Designing a nanobody against an acyl carrier protein

The target is an acyl carrier protein from Streptosporangiales, possibly one domain of it: MSGPVDVERVVHQIICDILGQTPDELGTEQPLAAHGWDSLASLEGLAVLESELGVALDLRAFHAAHTVRQMADLVAGELTLKANTR

The starting nanobody, numbered sequentially like the target: QVQLQESGGGLVQAGGSLRLSCAASGNIGGDNVSGWYRQAPGKEREFVAGIDDDGRTVYADSVKGRFTISRDNAKNTVYLQMNSLKPEDTAVYYCAVLDLDEYSDPDDDEYWGQGTQVTVSS

In silico complex, binder last:
Amino acid sequence: MSGPVDVERVVHQIICDILGQTPDELGTEQPLAAHGWDSLASLEGLAVLESELGVALDLRAFHAAHTVRQMADLVAGELTLKANTR
Amino acid sequence: QVQLQESGGGLVQAGGSLRLSCAASGNIGGDNVSGWYRQAPGKEREFVAGIDDDGRTVYADSVKGRFTISRDNAKNTVYLQMNSLKPEDTAVYYCAVLDLDEYSDPDDDEYWGQGTQVTVSS
């Protein structure tokens, strides 16, 4: 796939897979807690996102994210920092 | 406020068992989640298992049926029972605790152990 990764799309799919839901069932700005996301999901999701996207995420910040959009913003921020460090 | 001390790692033959312990010193709030992660050299950190304060658990697919996470609240200790170990399980295992209680200090709600080495020989 060429160019920048569509971070939100990738994160959205990963989070849906963890929850056992389809992207049609979970909007990127909807509260994850309403879809069964909890602290255990945060522990698992952290590692899956780090592995799939090659980033290091802070568990505290990741758990504080309430929506797919917010999680994607954290990942995009880390990808930008990684690209800027040599 | 909270310090985590891991133990139980070591060298074991494939097919063997180990039990890891993660003992917390200090008061972990009543609303918390604990987990085990592992990292092999040259690889990304991998989630292994988690347990919340209600005793609900989650496992990575690679360890389901072989590993069991448990908690003893009286001892402030989380365990990882590892059975049917494979060379692929060789890694440094880290415990983590996220304190979700009403404390407002974000710098005191996430704790990690220093890691314990598990080596599974073929």
């Amino acid at each position: 796939m060429s160019g920048p990764v569509d971070v939100e799309r990738v994160v959205h799919q990963i989070i849906c897979d963890i929850l056992g839901q389809t992207p049609d069932e979970l909007g990127t700005e909807q509260p994850l807690a309403a879809h069964g996301w909890d602290s255990l999901a945060s522990l698992e999701g952290l590692a899956v996102l780090e592995s799939e996207l090659g980033v290091a995420l802070d568990l505290r910040a990741f758990h504080a994210a309430h929506t797919v959009r917010q999680m994607a913003d954290l990942v995009a921020g880390e990808l930008t920092l990684k690209a800027n460090t040599r | 406020q909270v310090q985590l001390q891991e133990s139980g790692g070591g060298l074991v033959q494939a097919g063997g068992s180990l039990r890891l312990s993660c003992a917390a010193s200090g008061n972990i709030g009543g609303d918390n989640v604990s987990g085990w992660y592992r990292q092999a050299p040259g690889k990304e950190r991998e989630f292994v298992a988690g347990i919340d304060d209600d005793g609900r658990t989650v496992y990575a697919d690679s360890v389901k049926g072989r590993f069991t996470i448990s908690r003893d609240n009286a001892k402030n200790t989380v365990y990882l029972q590892m059975n049917s170990l494979k060379p692929e399980d060789t890694a440094v295992y880290y415990c983590a605790v996220l304190d979700l209680d009403e404390y407002s200090d974000p710098d005191d709600d996430e704790y990690w152990g220093q890691g314990t080495q598990v080596t599974v020989s073929s």

Every structure described here, and every gain, loss or tie, is a computational estimate rather than a measurement.

1. The first round puts isoleucine in place of Leu100, a residue in the binder's CDR3 loop that rests against target His63. With this substitution, the binder is expected to bind less tightly. No reliable pose emerges, so contacts cannot explain why so similar a side chain falls short. The starting design remains the incumbent.

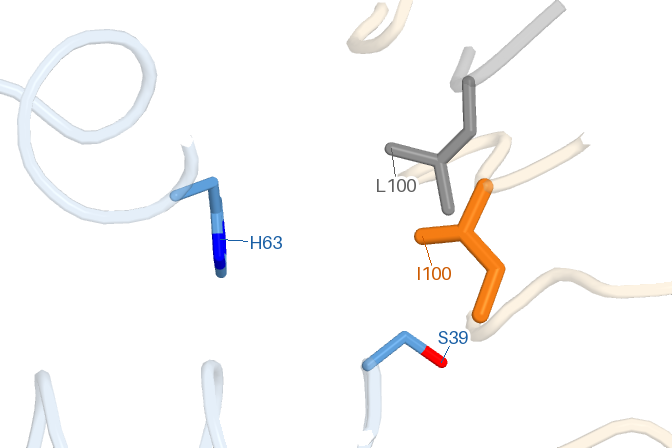
Isoleucine (orange) in place of Leu100 (gray), with target Ser39 and His63 (blue). These views use one predicted model apiece and draw its polar contacts as dashes; some don't hold up in repeat predictions, and the text doesn't count them.

2. Next comes leucine in place of Pro106 in CDR3, whose backbone hydrogen-bonds to target Arg60. This substitution likely disfavors complex formation and is dropped. The variant cannot be placed with confidence, which leaves the cause open.

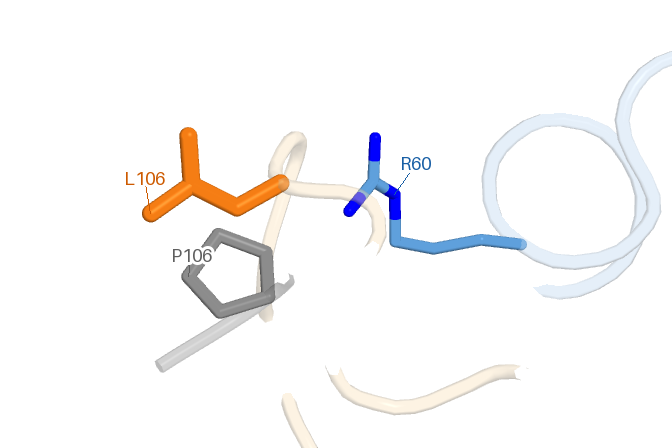
Leucine in place of Pro106, overlaid on the earlier design's pose, with target Arg60.

3. CDR2 receives aspartate in place of Ile51, which grazes target Leu40, and glutamate in place of Asp52, which lies against it. Given both, the model would expect greatly diminished binding, and neither is kept. The pose is uncertain. Extra charge near a nonpolar leucine may be costly, but the two effects cannot be separated.

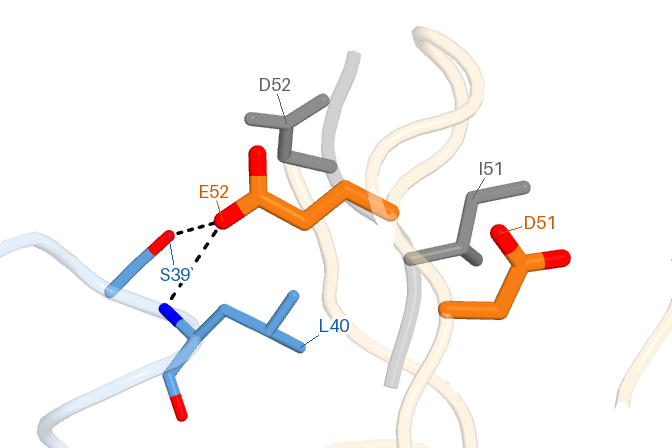
Aspartate in place of Ile51 and glutamate in place of Asp52, with target Ser39 and Leu40.

4. This round puts arginine in place of both Asp52 and Val58, CDR2 residues that contact target Leu40. With the pair, the binder is expected to bind more tightly, and it becomes the incumbent. Both arginines still meet Leu40. Binder Arg58 also touches target Ala41, forms a salt bridge with target Glu44 and hydrogen-bonds to the backbone of target Ile18. Arginine plausibly suits this helix because its stem covers nonpolar surface while its tip reaches an acid, though neither substitution is tested alone.

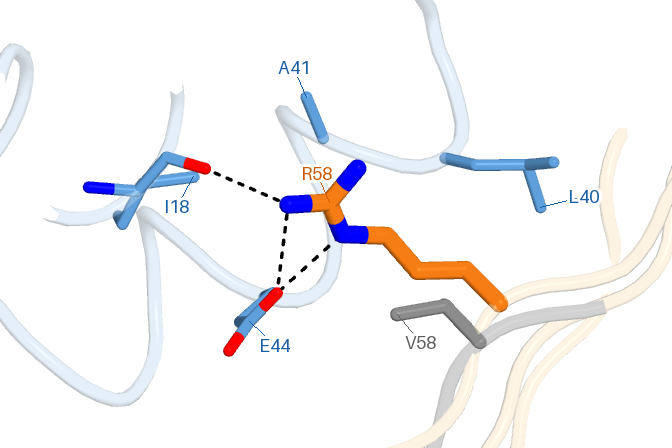
Arginine in place of Val58, with target Ile18, Leu40, Ala41 and Glu44.

5. CDR1 receives aspartate in place of Gly35, which lightly brushes target Leu43. The substitution likely disfavors complex formation strongly, so the incumbent stands. No dependable pose results, but there may be little room for a side chain beside this leucine.

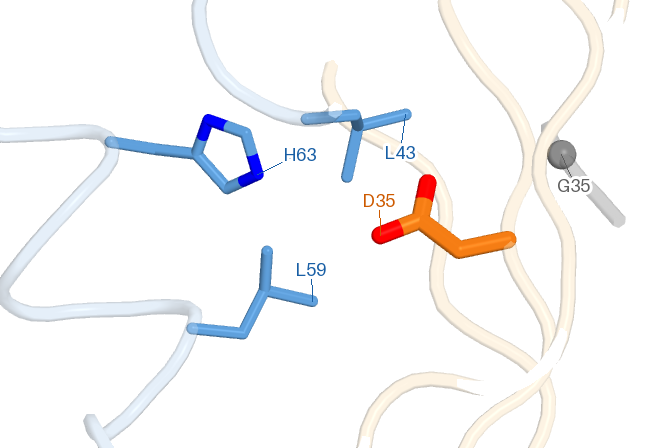
Aspartate in place of Gly35, with target Leu43, Leu59 and His63.

6. CDR3 takes valine in place of Leu98, which contacts target Leu59, Arg60 and His63, and arginine in place of Asp99, which skims Arg60. Given these substitutions, the model would expect much weaker binding, and both are discarded. Val98 no longer reaches Arg60, Arg99 finds no lasting partner, and binder Leu100 gains contact with target Ser39. Valine's shorter reach, a positive charge near Arg60, or both could be responsible.

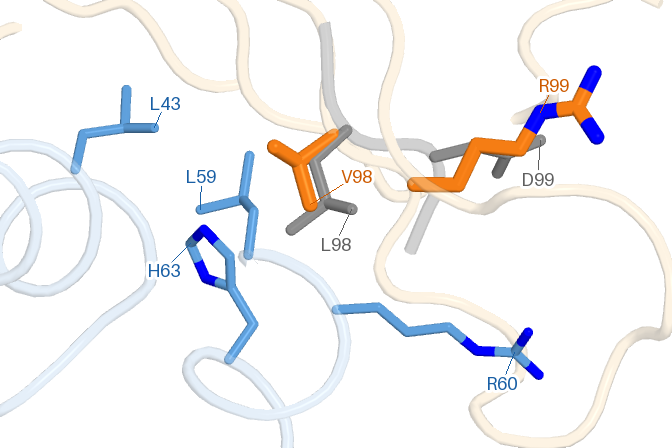
Valine in place of Leu98 and arginine in place of Asp99, with target Leu43, Leu59, Arg60 and His63.

7. Next is aspartate in place of Pro106, which has no stable target contact in the incumbent. With aspartate here, the binder is expected to bind more tightly, and the substitution is carried forward. Asp106 has no stable contact either, and binder Leu100 loses its hold on target His63. The contacts do not explain the gain.

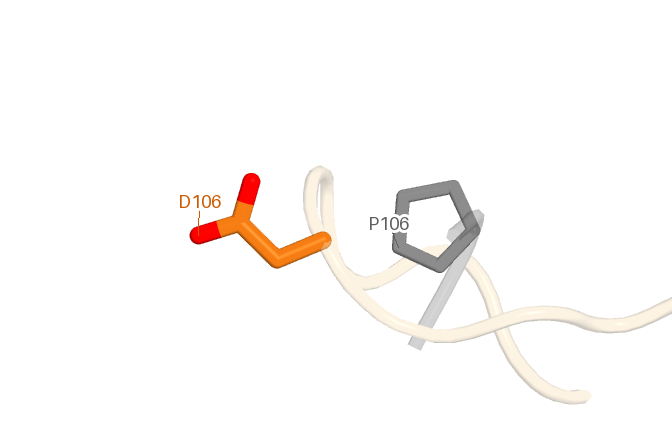
Aspartate in place of Pro106, with the old binder overlaid on the new pose and no target residue near enough to draw.

8. CDR3 receives tyrosine in place of Ser104, which grazes target Arg60, and arginine in place of Glu110. That glutamate sits near the like-charged target Asp58, rests on target Leu59 and hydrogen-bonds to the backbones of Leu59 and Arg60. The pair likely disfavors complex formation by a wide margin and is dropped. Tyr104 bonds to Arg60 through its backbone, while Arg110 turns to target Leu46 and a salt bridge with target Glu50. Binder Leu100 regains target His63, but binder Leu98 and Asp109 stop packing against Arg60. That loss may outweigh the new contacts, and either substitution could cause it.

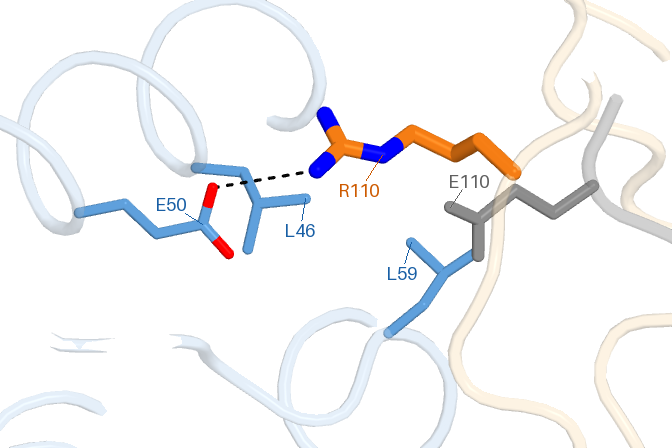
Arginine in place of Glu110, with the old binder overlaid on the new pose, beside target Leu46, Glu50 and Leu59.

9. This round puts valine in place of Asp108, a CDR3 residue without a lasting target partner. Given valine, the model would expect sharply diminished binding, so aspartate stays. Val108 reaches target Leu59, but binder Glu110 loses its bond to that residue's backbone, and binder Leu98 and Asp109 lose their packing against target Arg60. The new nonpolar contact seems to pull the loop out of a better arrangement.

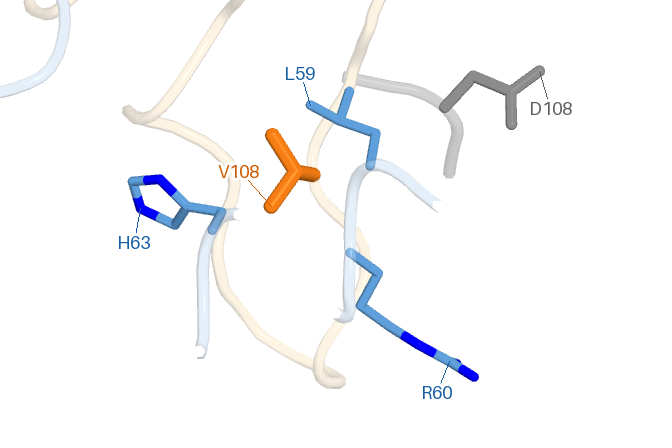
Valine in place of Asp108, with the old binder overlaid on the new pose, beside target Leu59, Arg60 and His63.

10. CDR2 takes aspartate in place of Arg52, which lies on target Leu40, and glycine in place of Arg58, which engages target Ile18, Leu40, Ala41 and Glu44. With both, the binder is expected to bind far less tightly, and the arginines stay. Asp52 sits near target Asp38 and Gly58 hardly reaches Leu40, although binder Leu100 recovers target His63. Repulsion between the acids and the loss of Arg58's packing and salt bridge may both contribute.

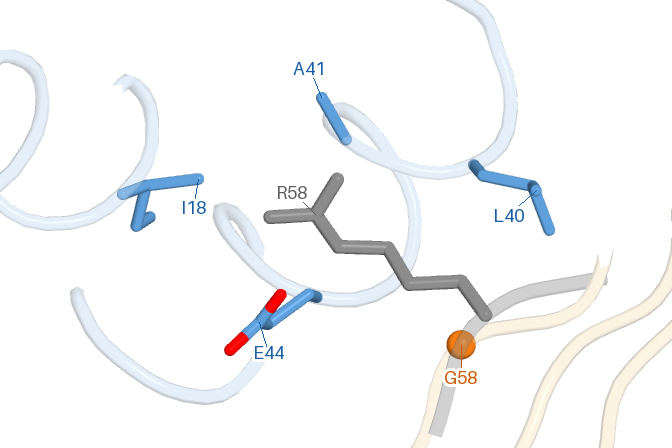
Glycine in place of Arg58, with target Ile18, Leu40, Ala41 and Glu44.

11. Next comes lysine in place of binder Arg58, with the same contacts at stake. This likely leaves complex formation about unaffected, and the incumbent stands. Lysine keeps the packing on target Leu40 and the salt bridge to target Glu44, but misses target Ile18 and Ala41. A long, positive side chain therefore appears to matter more than those extra contacts.

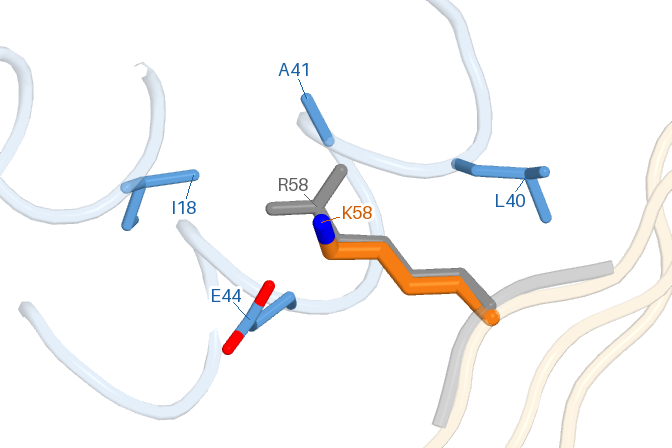
Lysine in place of Arg58, with target Ile18, Leu40, Ala41 and Glu44.

12. CDR3 receives threonine in place of Asp109, which lies against target Arg60 and forms a salt bridge with it. Given threonine, the model would expect essentially unaltered binding, and aspartate is retained. Thr109 still rests against Arg60 and hydrogen-bonds to it, suggesting that a neutral polar partner is enough.

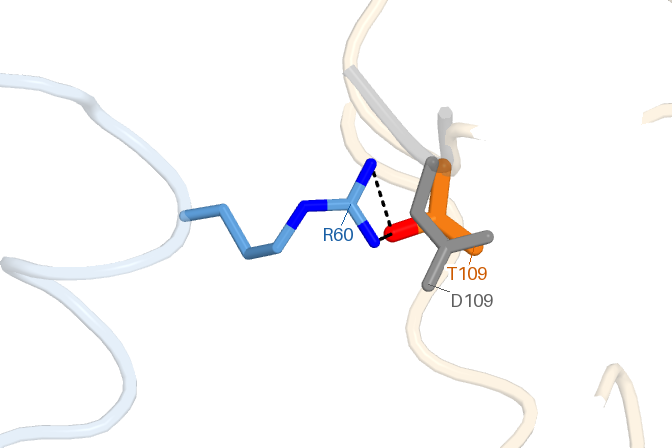
Threonine in place of Asp109, with target Arg60.

13. This round combines phenylalanine in place of Val33, a CDR1 residue against target Ser39, Leu40 and Leu43, with leucine in place of Ser104, which brushes target Arg60. Together they likely disfavor complex formation severely, and neither is kept. There is no trustworthy pose. The ring may crowd the target helix, but the leucine could also be at fault.

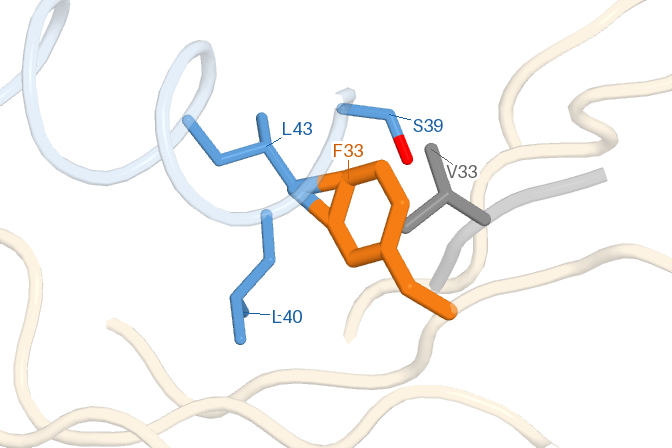
Phenylalanine in place of Val33, with target Ser39, Leu40 and Leu43.

14. Next is serine in place of Glu110, which still lies near target Asp58, touches target Leu59 and bonds to the backbones of Leu59 and Arg60. With serine, the binder is expected to bind more tightly, and this design becomes the incumbent. Ser110 keeps only the packing on Leu59. Relief from charge repulsion probably outweighs the lost hydrogen bonds. Arginine also removes the acid in round 8, so small size may matter too, though the accompanying tyrosine clouds that comparison.

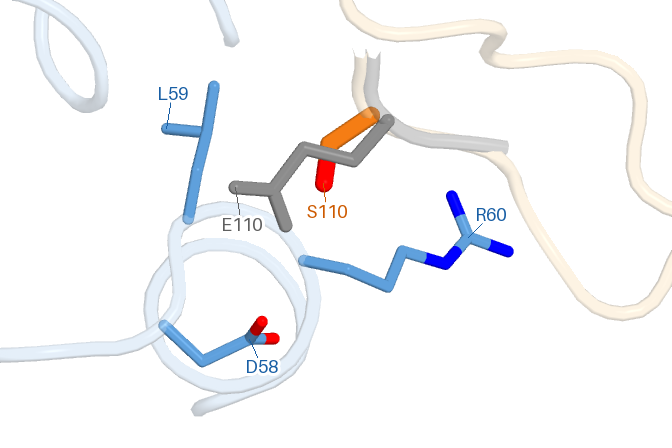
Serine in place of Glu110, with target Asp58, Leu59 and Arg60.

15. CDR1 takes valine in place of Gly35, at the edge of target Leu43. The substitution likely disfavors complex formation strongly and is dropped. Val35 itself only grazes Leu43. Binder Leu98 gains contact with that leucine, but binder Tyr37 loses both its packing and its hydrogen bond there, and binder Val33 leaves target Ser39. Since aspartate also fares badly at position 35, added bulk is the probable problem.

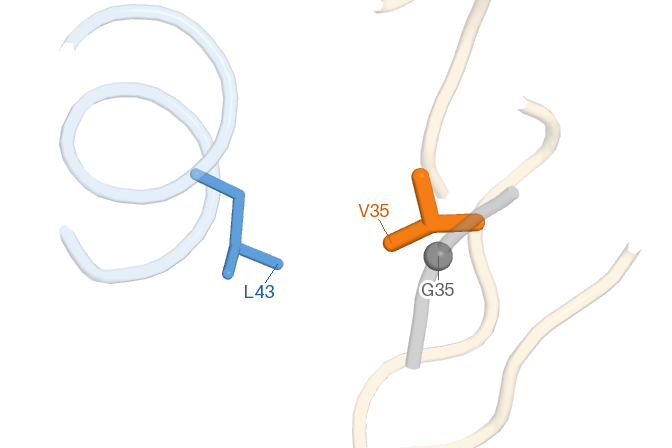
Valine in place of Gly35, with target Leu43.

16. This round pairs aspartate in place of Gly35, beside target Leu43, with lysine in place of Arg56, a CDR2 residue that skims target Asp38 and Leu40. Given the pair, the model would expect greatly diminished binding, and the incumbent stands. No reliable pose emerges. Round 5 suggests that the aspartate is enough to explain the loss, while lysine's effect stays unknown.

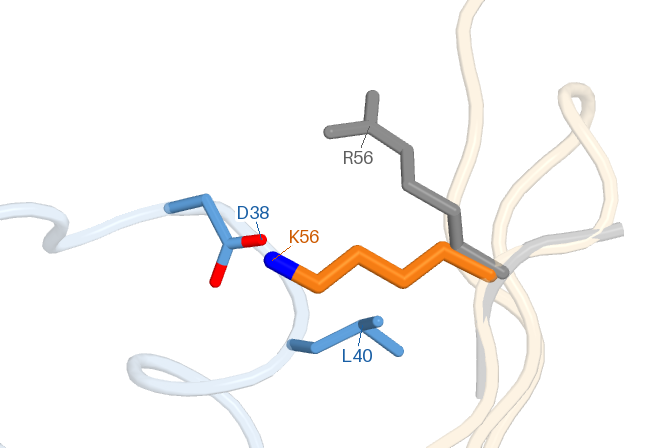
Lysine in place of Arg56, overlaid on the earlier design's pose, with target Asp38 and Leu40.

17. CDR2 receives asparagine in place of Thr57, which only just reaches target Leu40. With asparagine, the binder is expected to bind about as tightly, and threonine stays. Asn57 makes the same glancing contact, so this position seems peripheral.

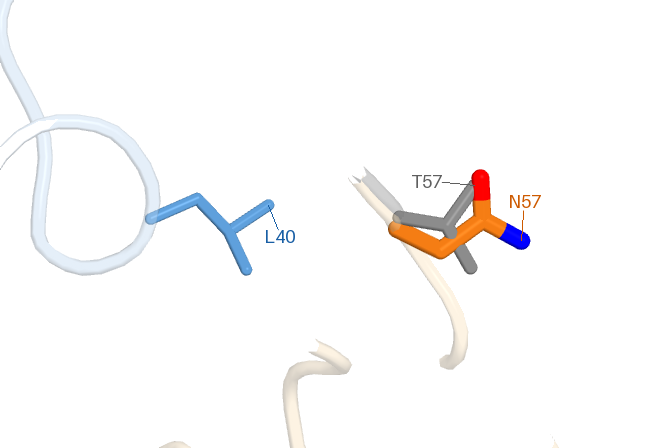
Asparagine in place of Thr57, with target Leu40.

18. Next come threonine in place of Val33, which contacts target Ser39, Leu40 and Leu43, and arginine in place of Thr57, at the fringe of Leu40. The pair likely favors complex formation, and both are carried forward. Thr33 keeps valine's contacts and adds a hydrogen bond to Ser39, while Arg57 stays marginal. Binder Arg56 now rests on Leu40, and binder Trp112 on target Leu59. Threonine's valine-like shape with an added hydroxyl is a plausible explanation, but no variant isolates it.

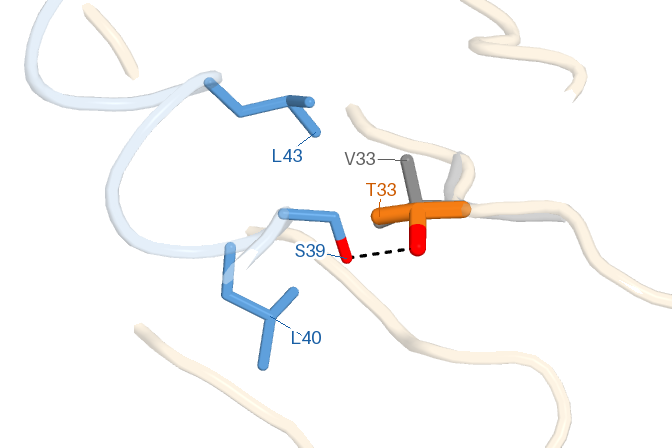
Threonine in place of Val33, with target Ser39, Leu40 and Leu43.

19. CDR3 takes glutamate in place of Leu98, which now contacts target Leu43, Leu59, Arg60 and His63. Given glutamate, the model would expect much weaker binding, so leucine stays. Glu98 touches and hydrogen-bonds to His63 but gives up the other partners. As valine also hints in round 6, this site seems to need a nonpolar side chain with leucine's reach.

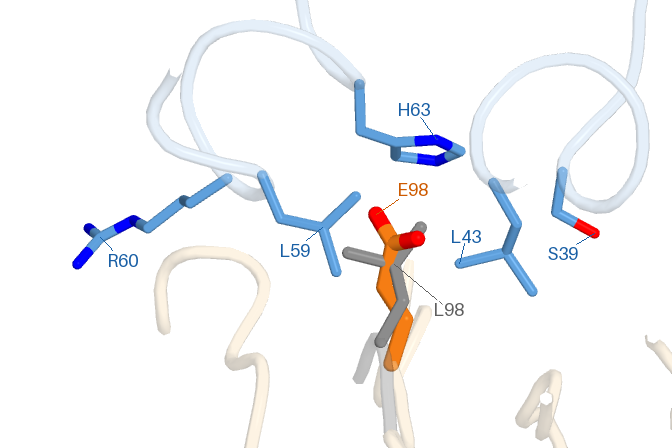
Glutamate in place of Leu98, with target Ser39, Leu43, Leu59, Arg60 and His63.

The best design is the incumbent from round 18, carrying Thr33, Arg52, Arg57, Arg58, Asp106 and Ser110. Its interface is modelled with confidence, and it is predicted to bind far better than the starting nanobody.

Its sequence is: QVQLQESGGGLVQAGGSLRLSCAASGNIGGDNTSGWYRQAPGKEREFVAGIRDDGRRRYADSVKGRFTISRDNAKNTVYLQMNSLKPEDTAVYYCAVLDLDEYSDDDDDSYWGQGTQVTVSS

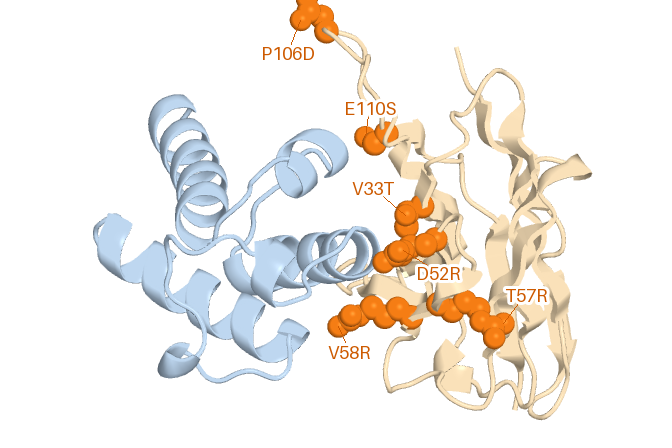
The whole final complex, with the target in pale blue, the binder in pale orange and the side chains that differ from the start as orange spheres.

The predictions favor a binder that covers target Leu40, Leu43 and Leu59 and complements the charges around them. On the binder, that means a compact residue such as threonine at position 33, glycine at 35, leucine at 98, and arginine or lysine at 58 to meet target Glu44. In the best design, binder Arg52 also pairs with target Asp38. Position 109 suits aspartate or threonine as a partner for target Arg60, and position 110 suits a small neutral residue near target Asp58. Aspartate at 106 is favored for reasons the contacts do not reveal. The binder's framework residues Tyr37, Glu44, Arg45, Phe47 and Trp112 complete the modelled interface, with Arg45 bridging to target Glu50, but no round tests them.

The predictions disfavor aspartate or valine at binder position 35, an acid at 98, isoleucine at 100, and nonpolar replacements at 106 and 108. Paired substitutions also cast doubt on a bulky ring at 33, acids at 51 and 52, and glycine at 58. A new contact appears to be a poor trade when it costs the existing packing on target Leu43 or Arg60.